Designing an antibody Fv against ribosomal protein bS18

Target, small ribosomal subunit protein bS18: MSTPKKDKNNKEVDKTDVKTPVKVRRAKKKICAFCVDKVERIDYKDVAKLKKYISERGKILPRRISGNCAKHQRQLTVAIKRARHIALLPYTAD

Starting Fv, with the heavy and light chains each numbered sequentially: VH: QVQLKQSDAELVKPGASVKISCKASGYNITGYLLHWVKQKPEQGLDWIGYINPGNGETKYNEKFKDKVTLTADKSSSTASMHLNSLTSEDSAVYFCKRQTYKGSYWGQGTTLTVSS VL: DILMTQSHKFMSTSVGDRVSITCKASQDLGDLLAWYQQKPGRSPKVLIYSASNRYTGVPDRFTGSGSGTDFTLTISNVQSEDLTDYFCQQLLNVPDTFGVGTKLELK

Co-folded model of the target and the binder:
């Protein structure tokens, strides 16, 4: 089984014979979208954005799924709870 | 339109218990918190607590946690507040309310009079 | 708990006057403040939400201003039906907390 690694890299392994792709396990990147966008404070009024981080069953997505840093995940949780408290978001999904 | 209709005024004796109800219409009760508030003329408004009718979760003001029990019945869209061991200090108008970004939708109030 | 302070329990005025009722919060609310009018024996009626937005159907003589910790409800051209109680509420955190109210009376 050959590595499905990115064969386009400068560390090319050129193989002309037919073989199974090598499965390459790569580390998951933690990419906090809020950090990328340089968000200082998550706006609880931006309901459309907050909904992206709520599951179909109405649970706030954990960090391993959202990819958010700890700081922004804490802010996101506060913003979602505030939006629910003042009925901008419901507690149950759909 | 959102409406919260509360049960009628109560006149009760000290030591008794009472249940005040709040029937919701015009929205899905399971999606939003329902709050309870006590109003006495001299002391203004005291927040009692809330219930999440969707899952039964409650939060109480410490002042009231031994006095009050909040419940909700999804099928009848009705929330209830049970007050126990009544004293003259419990005489007040009690409101249910649904808090929103644009302020709250209030029930009409239920006057409770505790008198011997 | 967030303390809401209304400095005047009573205010005297005349029909046609301009009056201002103040509300101070012990913590920064941003704009999460509402103003209510309450007539005797009635439930509160929202006048202003988000510090400065008039609720539907509220006459434009009612205006809200301020943010953070200092808020004002202004009534221009006071009418006789305005001679009643007014209080603020913070919507930031539980427990819900309210100003004690200001009763607007005829001078």

All structures and effects on binding described here were computed by a structure prediction model rather than measured.

Step 1 made heavy G31→D and heavy N52→Y, and predicted affinity stayed about the same. Heavy D31 kept glycine's main-chain hydrogen bond to target Y91. Heavy Y52 lay against target Y91 and A93 and bonded to the Y91 backbone, but heavy Q99 lost its hydrogen bond to target H85. Gains and losses may have cancelled, and the starting design remained the parent sequence.

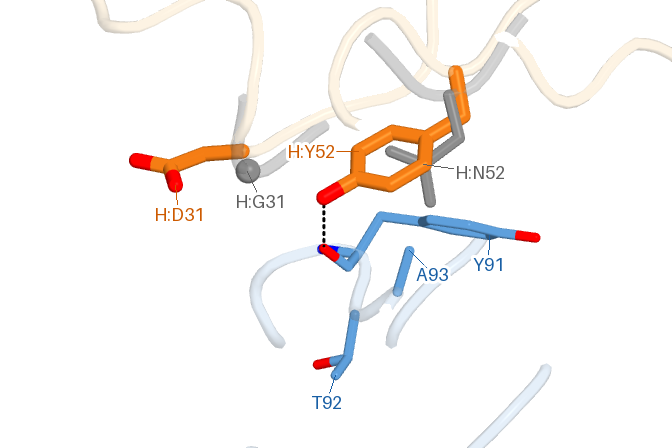
Heavy G31→D and N52→Y beside target Y91, T92 and A93, with old side chains gray, new ones orange and target residues blue. Each close-up shows one of several predicted models, with close polar atoms joined by dashes; the text goes by what most predictions agree on, which may be fewer bonds.

Step 2 paired heavy Y101→I with light L32→A. Predicted affinity decreased sharply. In the parent sequence, heavy Y101 in CDR-H3 rested against target K45, I86 and L88, with hydrogen bonds to K45 and the I86 backbone, while light L32 touched target Y44. Shrinking both probably removed too much surface, though the variant could not be placed reliably. It was discarded.

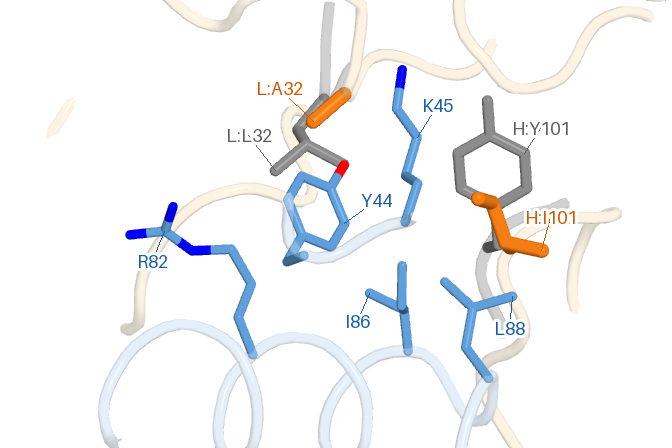
Heavy Y101→I and light L32→A with target Y44, K45, R82, I86 and L88.

Step 3 tried light V94→P in CDR-L3, and predicted affinity increased. Valine had only grazed target H85, whereas proline sat against it, as did heavy L33 and Y50. Light L32 gained contact with target I86 as light L91 lost it, and heavy Q99 gave up its bond to H85. Proline restricts the backbone and offers a compact nonpolar ring, which plausibly helped enclose the histidine. This became the parent sequence.

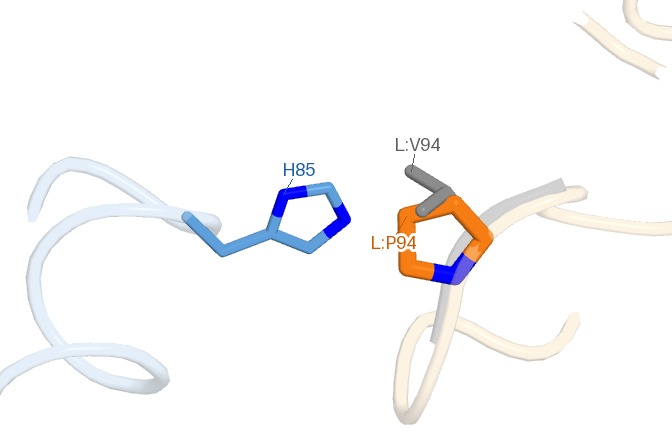
Light V94→P next to target H85.

Step 4 combined heavy Y101→M with light L91→P, giving a decrease in predicted affinity. Methionine kept the main-chain bond to target I86 and the contact with L88, but no longer lay against K45 or I86. Light P91 touched target I86 and made a backbone hydrogen bond to H85, while heavy T100 left target A87. The new contacts apparently could not repay the losses, so neither swap was kept.

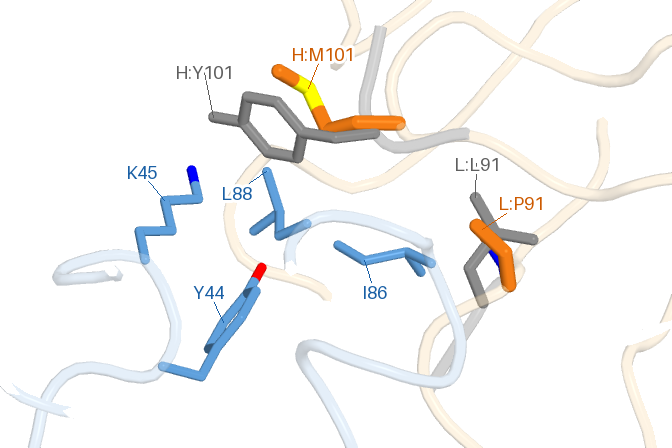
Heavy Y101→M and light L91→P near target Y44, K45, I86 and L88.

Step 5 tested heavy Y101→Q alone. Predicted affinity decreased. Glutamine held on to target L88 but lost K45 and I86, including the main-chain bond, and heavy T100 came off target A87. A slim, polar side chain seems a poor substitute for a broad ring on this largely nonpolar patch. Tyrosine stayed.

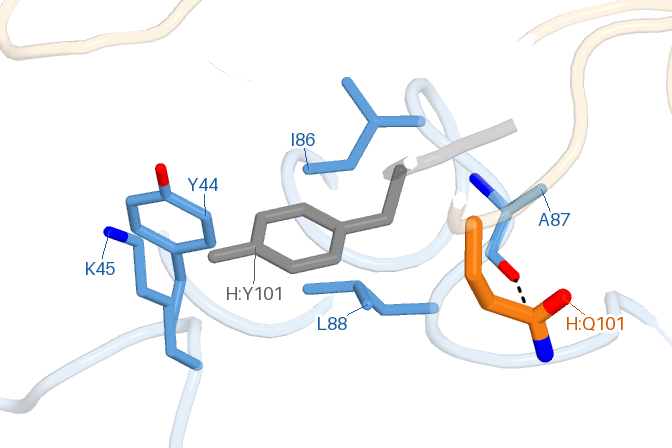
Heavy Y101→Q among target Y44, K45, I86, A87 and L88.

In step 6, the swaps were heavy L33→Y and light L92→P, and there was a large decrease in predicted affinity. Heavy L33 had touched target H85 and Y91, and light L92 had leaned on target R82. The variant had no trustworthy pose. Tyrosine might have crowded the site or proline bent CDR-L3, but the two could not be separated, and both were dropped.

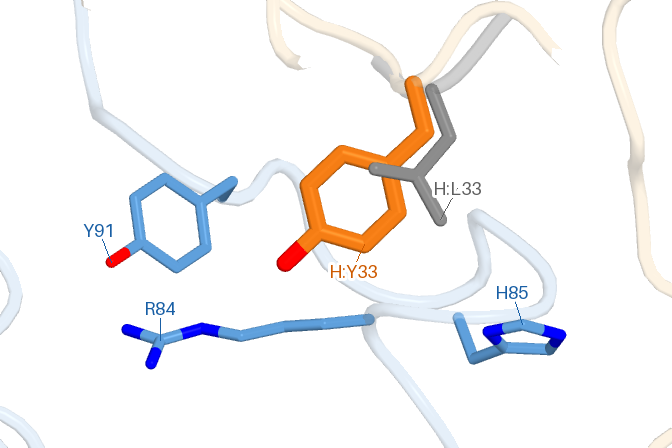
Heavy L33→Y with target R84, H85 and Y91.

Step 7 brought in heavy Q99→T and light L92→I, and the pair increased predicted affinity. Heavy T99, like the glutamine, only skimmed the target, and light I92 retained the contact with target R82. Nearby, light L32 now reached R82 and light D96 settled against target H85. Both new residues are beta-branched and may have steadied their loops, though neither could be credited alone. Both entered the parent sequence.

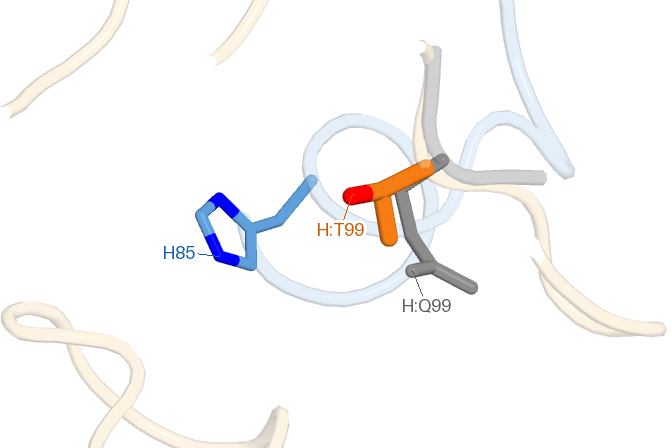
Heavy Q99→T near target H85.

Step 8 made the single swap heavy Y101→K, which decreased predicted affinity. Tyrosine had spanned target Y44, K45, I86 and L88, but lysine reached only L88 and lost the main-chain bond to I86. Heavy T100 and light D96 also loosened their hold. A positive charge near target K45 may have hurt, but the resemblance to neutral glutamine pointed mainly to the missing ring. Lysine was not kept.

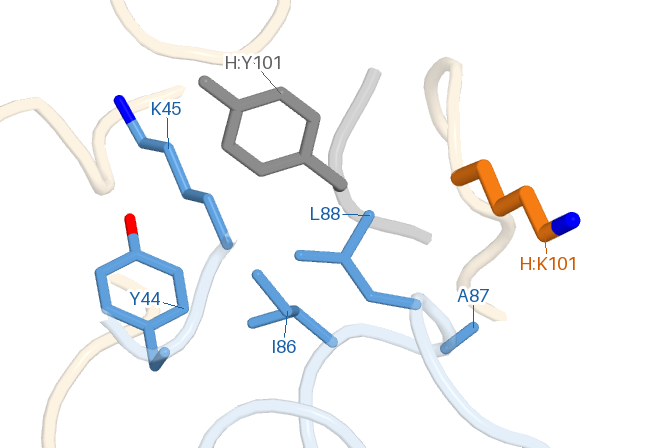
Heavy Y101→K among target Y44, K45, I86, A87 and L88.

Step 9 put heavy G54→A together with heavy Y101→F. The result was a decrease in predicted affinity. Phenylalanine preserved most of tyrosine's contacts, though not target Y44. Heavy A54 in CDR-H2 lost glycine's faint touch on target A93, and CDR-H1 gave up its main-chain bond to target Y91 and its contact with P90. Either the missing hydroxyl or the added methyl could have been responsible. The parent sequence stood.

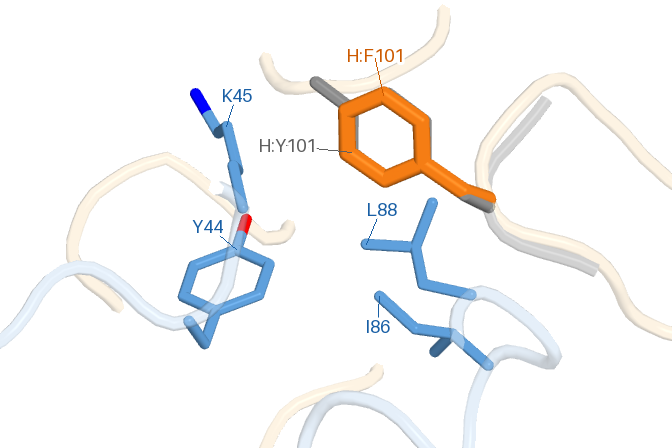
Heavy Y101→F beside target Y44, K45, I86 and L88.

With heavy T100→R and light L32→F in step 10, predicted affinity decreased. Light F32 met the same target residues as leucine, namely Y44, R82 and I86, so its bulk reached nothing new. Heavy R100 only brushed target A87, where threonine had fitted closely. A long, positive side chain may suit this basic target poorly, although the swap was not isolated. Neither was carried forward.

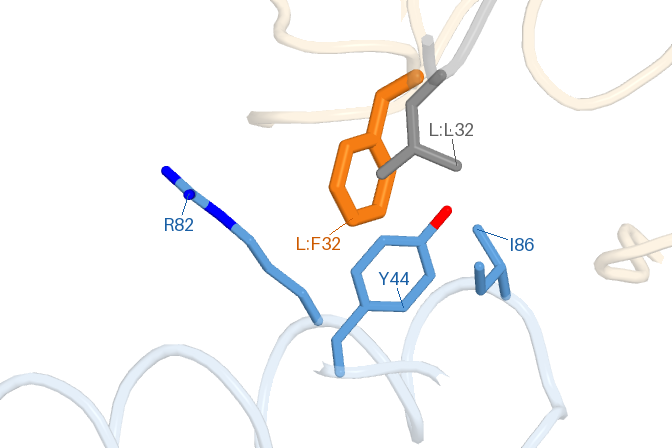
Light L32→F against target Y44, R82 and I86.

Step 11 joined heavy Y101→Q to light D96→S, and predicted affinity decreased steeply. Light D96 had both touched and hydrogen-bonded to target H85, and the variant gave no dependable complex. Since heavy Y101→Q alone had cost less in an earlier parent sequence, the aspartate probably mattered too, with serine perhaps too short to replace it. Both swaps were set aside.

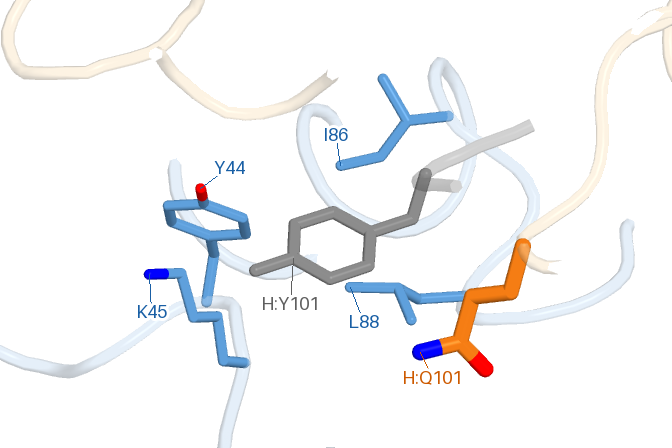
Heavy Y101→Q, with the variant laid onto the earlier design's pose, beside target Y44, K45, I86 and L88.

Step 12 introduced heavy G31→T and heavy T100→D. An increase in predicted affinity followed. Heavy T31 kept the main-chain bond to target Y91 and added side-chain contact with P90, which glycine had lacked. Heavy N52 closed in on Y91, though light D31 lost a hydrogen bond to target Y44. Heavy D100 stayed against target A87, and its charge may have complemented the basic target. The pair was carried forward with the credit undivided.

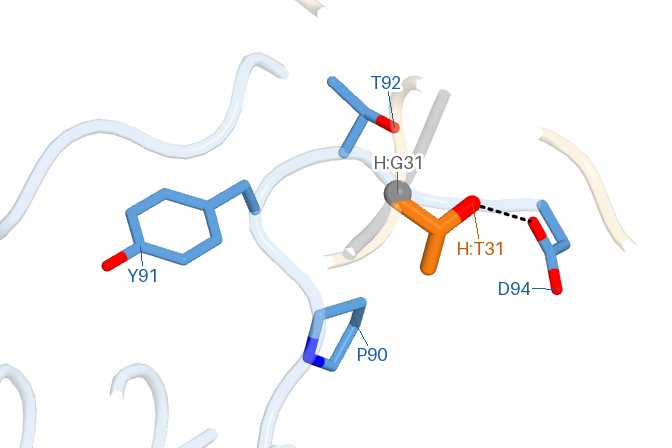
Heavy G31→T beside target P90, Y91, T92 and D94.

Step 13 tried heavy T31→Y and heavy D100→W, and predicted affinity decreased. Heavy Y31 extended beyond target P90 to T92 and D94, but heavy W100 hardly met target A87. Heavy N52 also slipped off target Y91, and heavy Y101 lost its hydrogen bond to target K45. As with arginine, a large residue at heavy 100 seemed to fit badly. The parent sequence was retained.

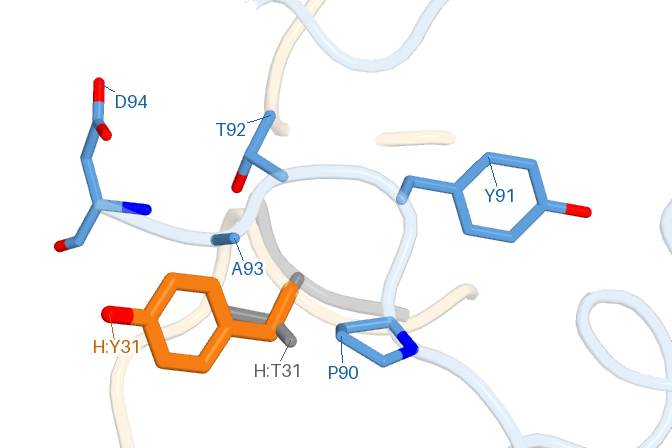
Heavy T31→Y along target P90, Y91, T92, A93 and D94.

Step 14 combined heavy Y50→Q and heavy Y101→M. Predicted affinity showed a large decrease. Heavy Q50 scarcely reached target H85, and heavy M101 kept only target L88. Heavy N52, heavy D100 and light D96 lost contacts as well, while light D31 and S50 bonded to target Y44. Removing both rings apparently shifted the Fv away from its central contacts, and the variant was dropped.

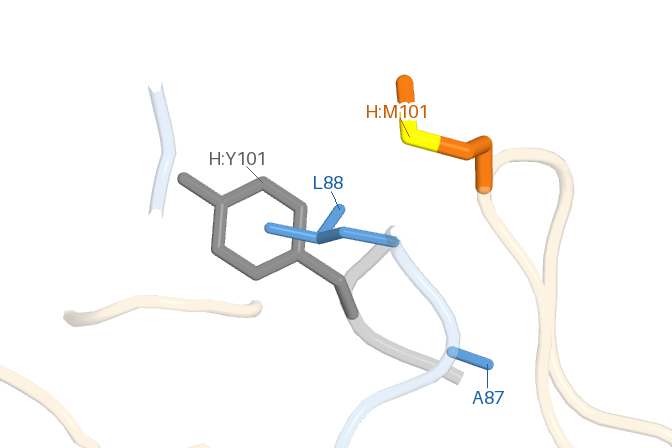
Heavy Y101→M near target A87 and L88, with the old binder laid onto the new pose.

In step 15, heavy Y50→F came with light D96→P, and predicted affinity decreased greatly. Both original residues had bordered target H85. No convincing pose emerged, so the cause was uncertain, but proline cannot reproduce aspartate's side-chain hydrogen bond and may have distorted CDR-L3. The lost tyrosine hydroxyl could also have contributed. Neither swap was kept.

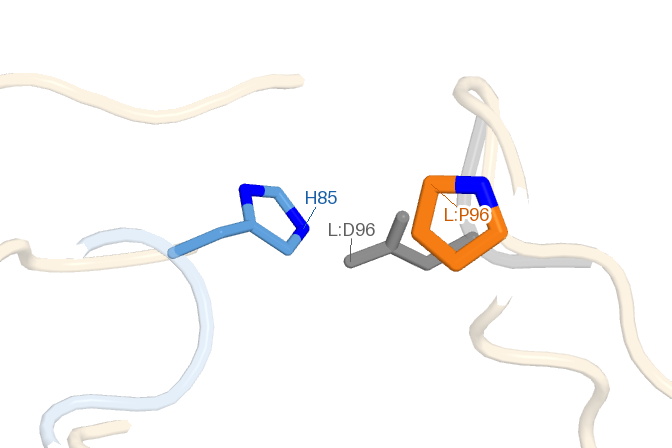
Light D96→P beside target H85, with the variant laid onto the earlier design's pose.

Step 16 made light I92→A and light D96→E, which sharply decreased predicted affinity. Light A92 fell short of target R82. Light E96 still hydrogen-bonded to target H85 but no longer nestled against it, and light L32 lost target I86. Keeping the charge and the bond was not enough, which suggested that close fit mattered here. The parent sequence was unchanged.

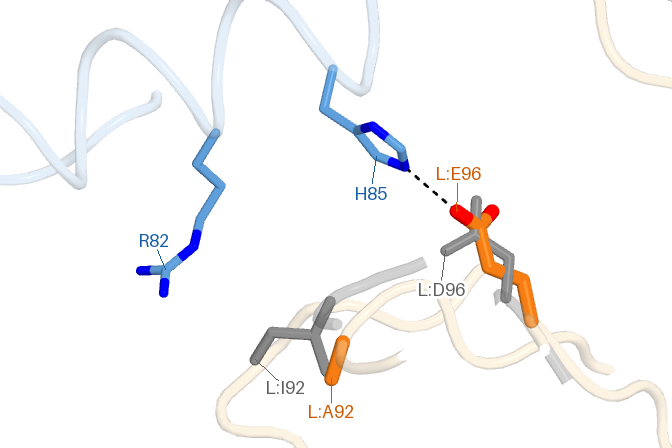
Light D96→E and I92→A with target R82 and H85.

Step 17 tested heavy T31→R, leaving predicted affinity essentially unchanged. Arginine kept the contact with target P90 and the main-chain bond to Y91, and added a salt bridge to target D94. A salt bridge at the edge of an interface may gain little, because water competes for both charges and a flexible side chain must be pinned down. Threonine stayed.

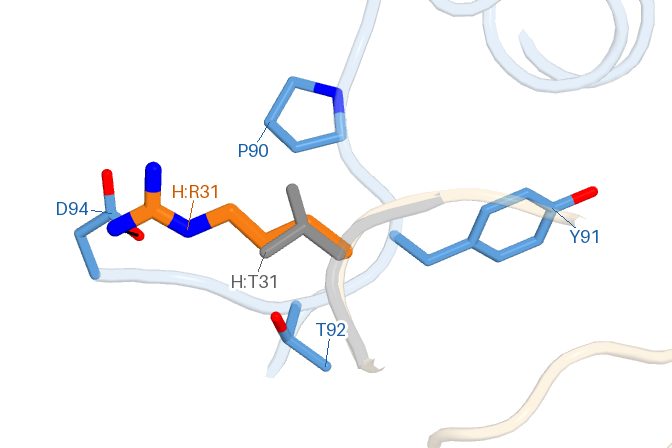
Heavy T31→R beside target P90, Y91, T92 and D94.

The best design was the parent sequence from step 12, carrying heavy G31→T, Q99→T and T100→D with light L92→I and V94→P. Its predicted affinity was far above that of the start, although the modelled interface was only moderately certain.

Final Fv: VH: QVQLKQSDAELVKPGASVKISCKASGYNITTYLLHWVKQKPEQGLDWIGYINPGNGETKYNEKFKDKVTLTADKSSSTASMHLNSLTSEDSAVYFCKRTDYKGSYWGQGTTLTVSS VL: DILMTQSHKFMSTSVGDRVSITCKASQDLGDLLAWYQQKPGRSPKVLIYSASNRYTGVPDRFTGSGSGTDFTLTISNVQSEDLTDYFCQQLINPPDTFGVGTKLELK

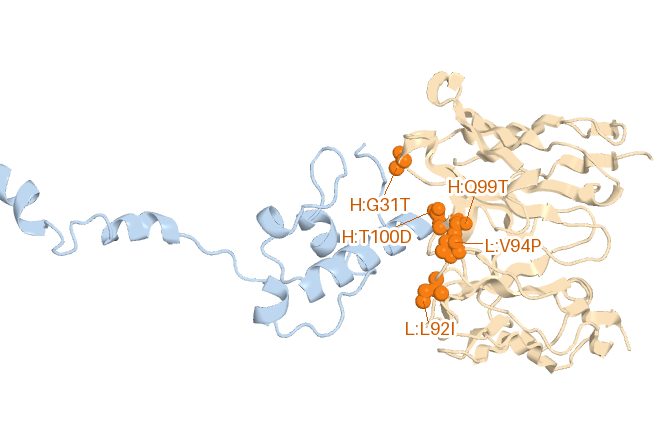
The whole final complex, with the target pale blue, the binder pale orange and side chains that differ from the start as orange spheres.

The predictions favored tyrosine at heavy 101, covering target K45, I86 and L88 and holding the I86 backbone. Every variant that replaced it did worse, even the one with phenylalanine, though only glutamine and lysine were tested alone. They also favored a close enclosure of target H85 by heavy L33 and Y50, light P94 and a short, hydrogen-bonding aspartate at light 96. Medium aliphatic side chains at light 32 and 92 suited target R82 and its surroundings, with light D31 pairing with target K45.

Compact residues were preferred at heavy 99 and 100, beside target I86 and A87. Heavy 31 kept its main-chain bond to target Y91 with varied side chains, and threonine sufficed to touch P90. The things to avoid, on these predictions and mostly from paired swaps, were losing the ring at heavy 101, adding bulk at heavy 100, trimming light 32 or 92 to alanine, and disturbing the residues around target H85.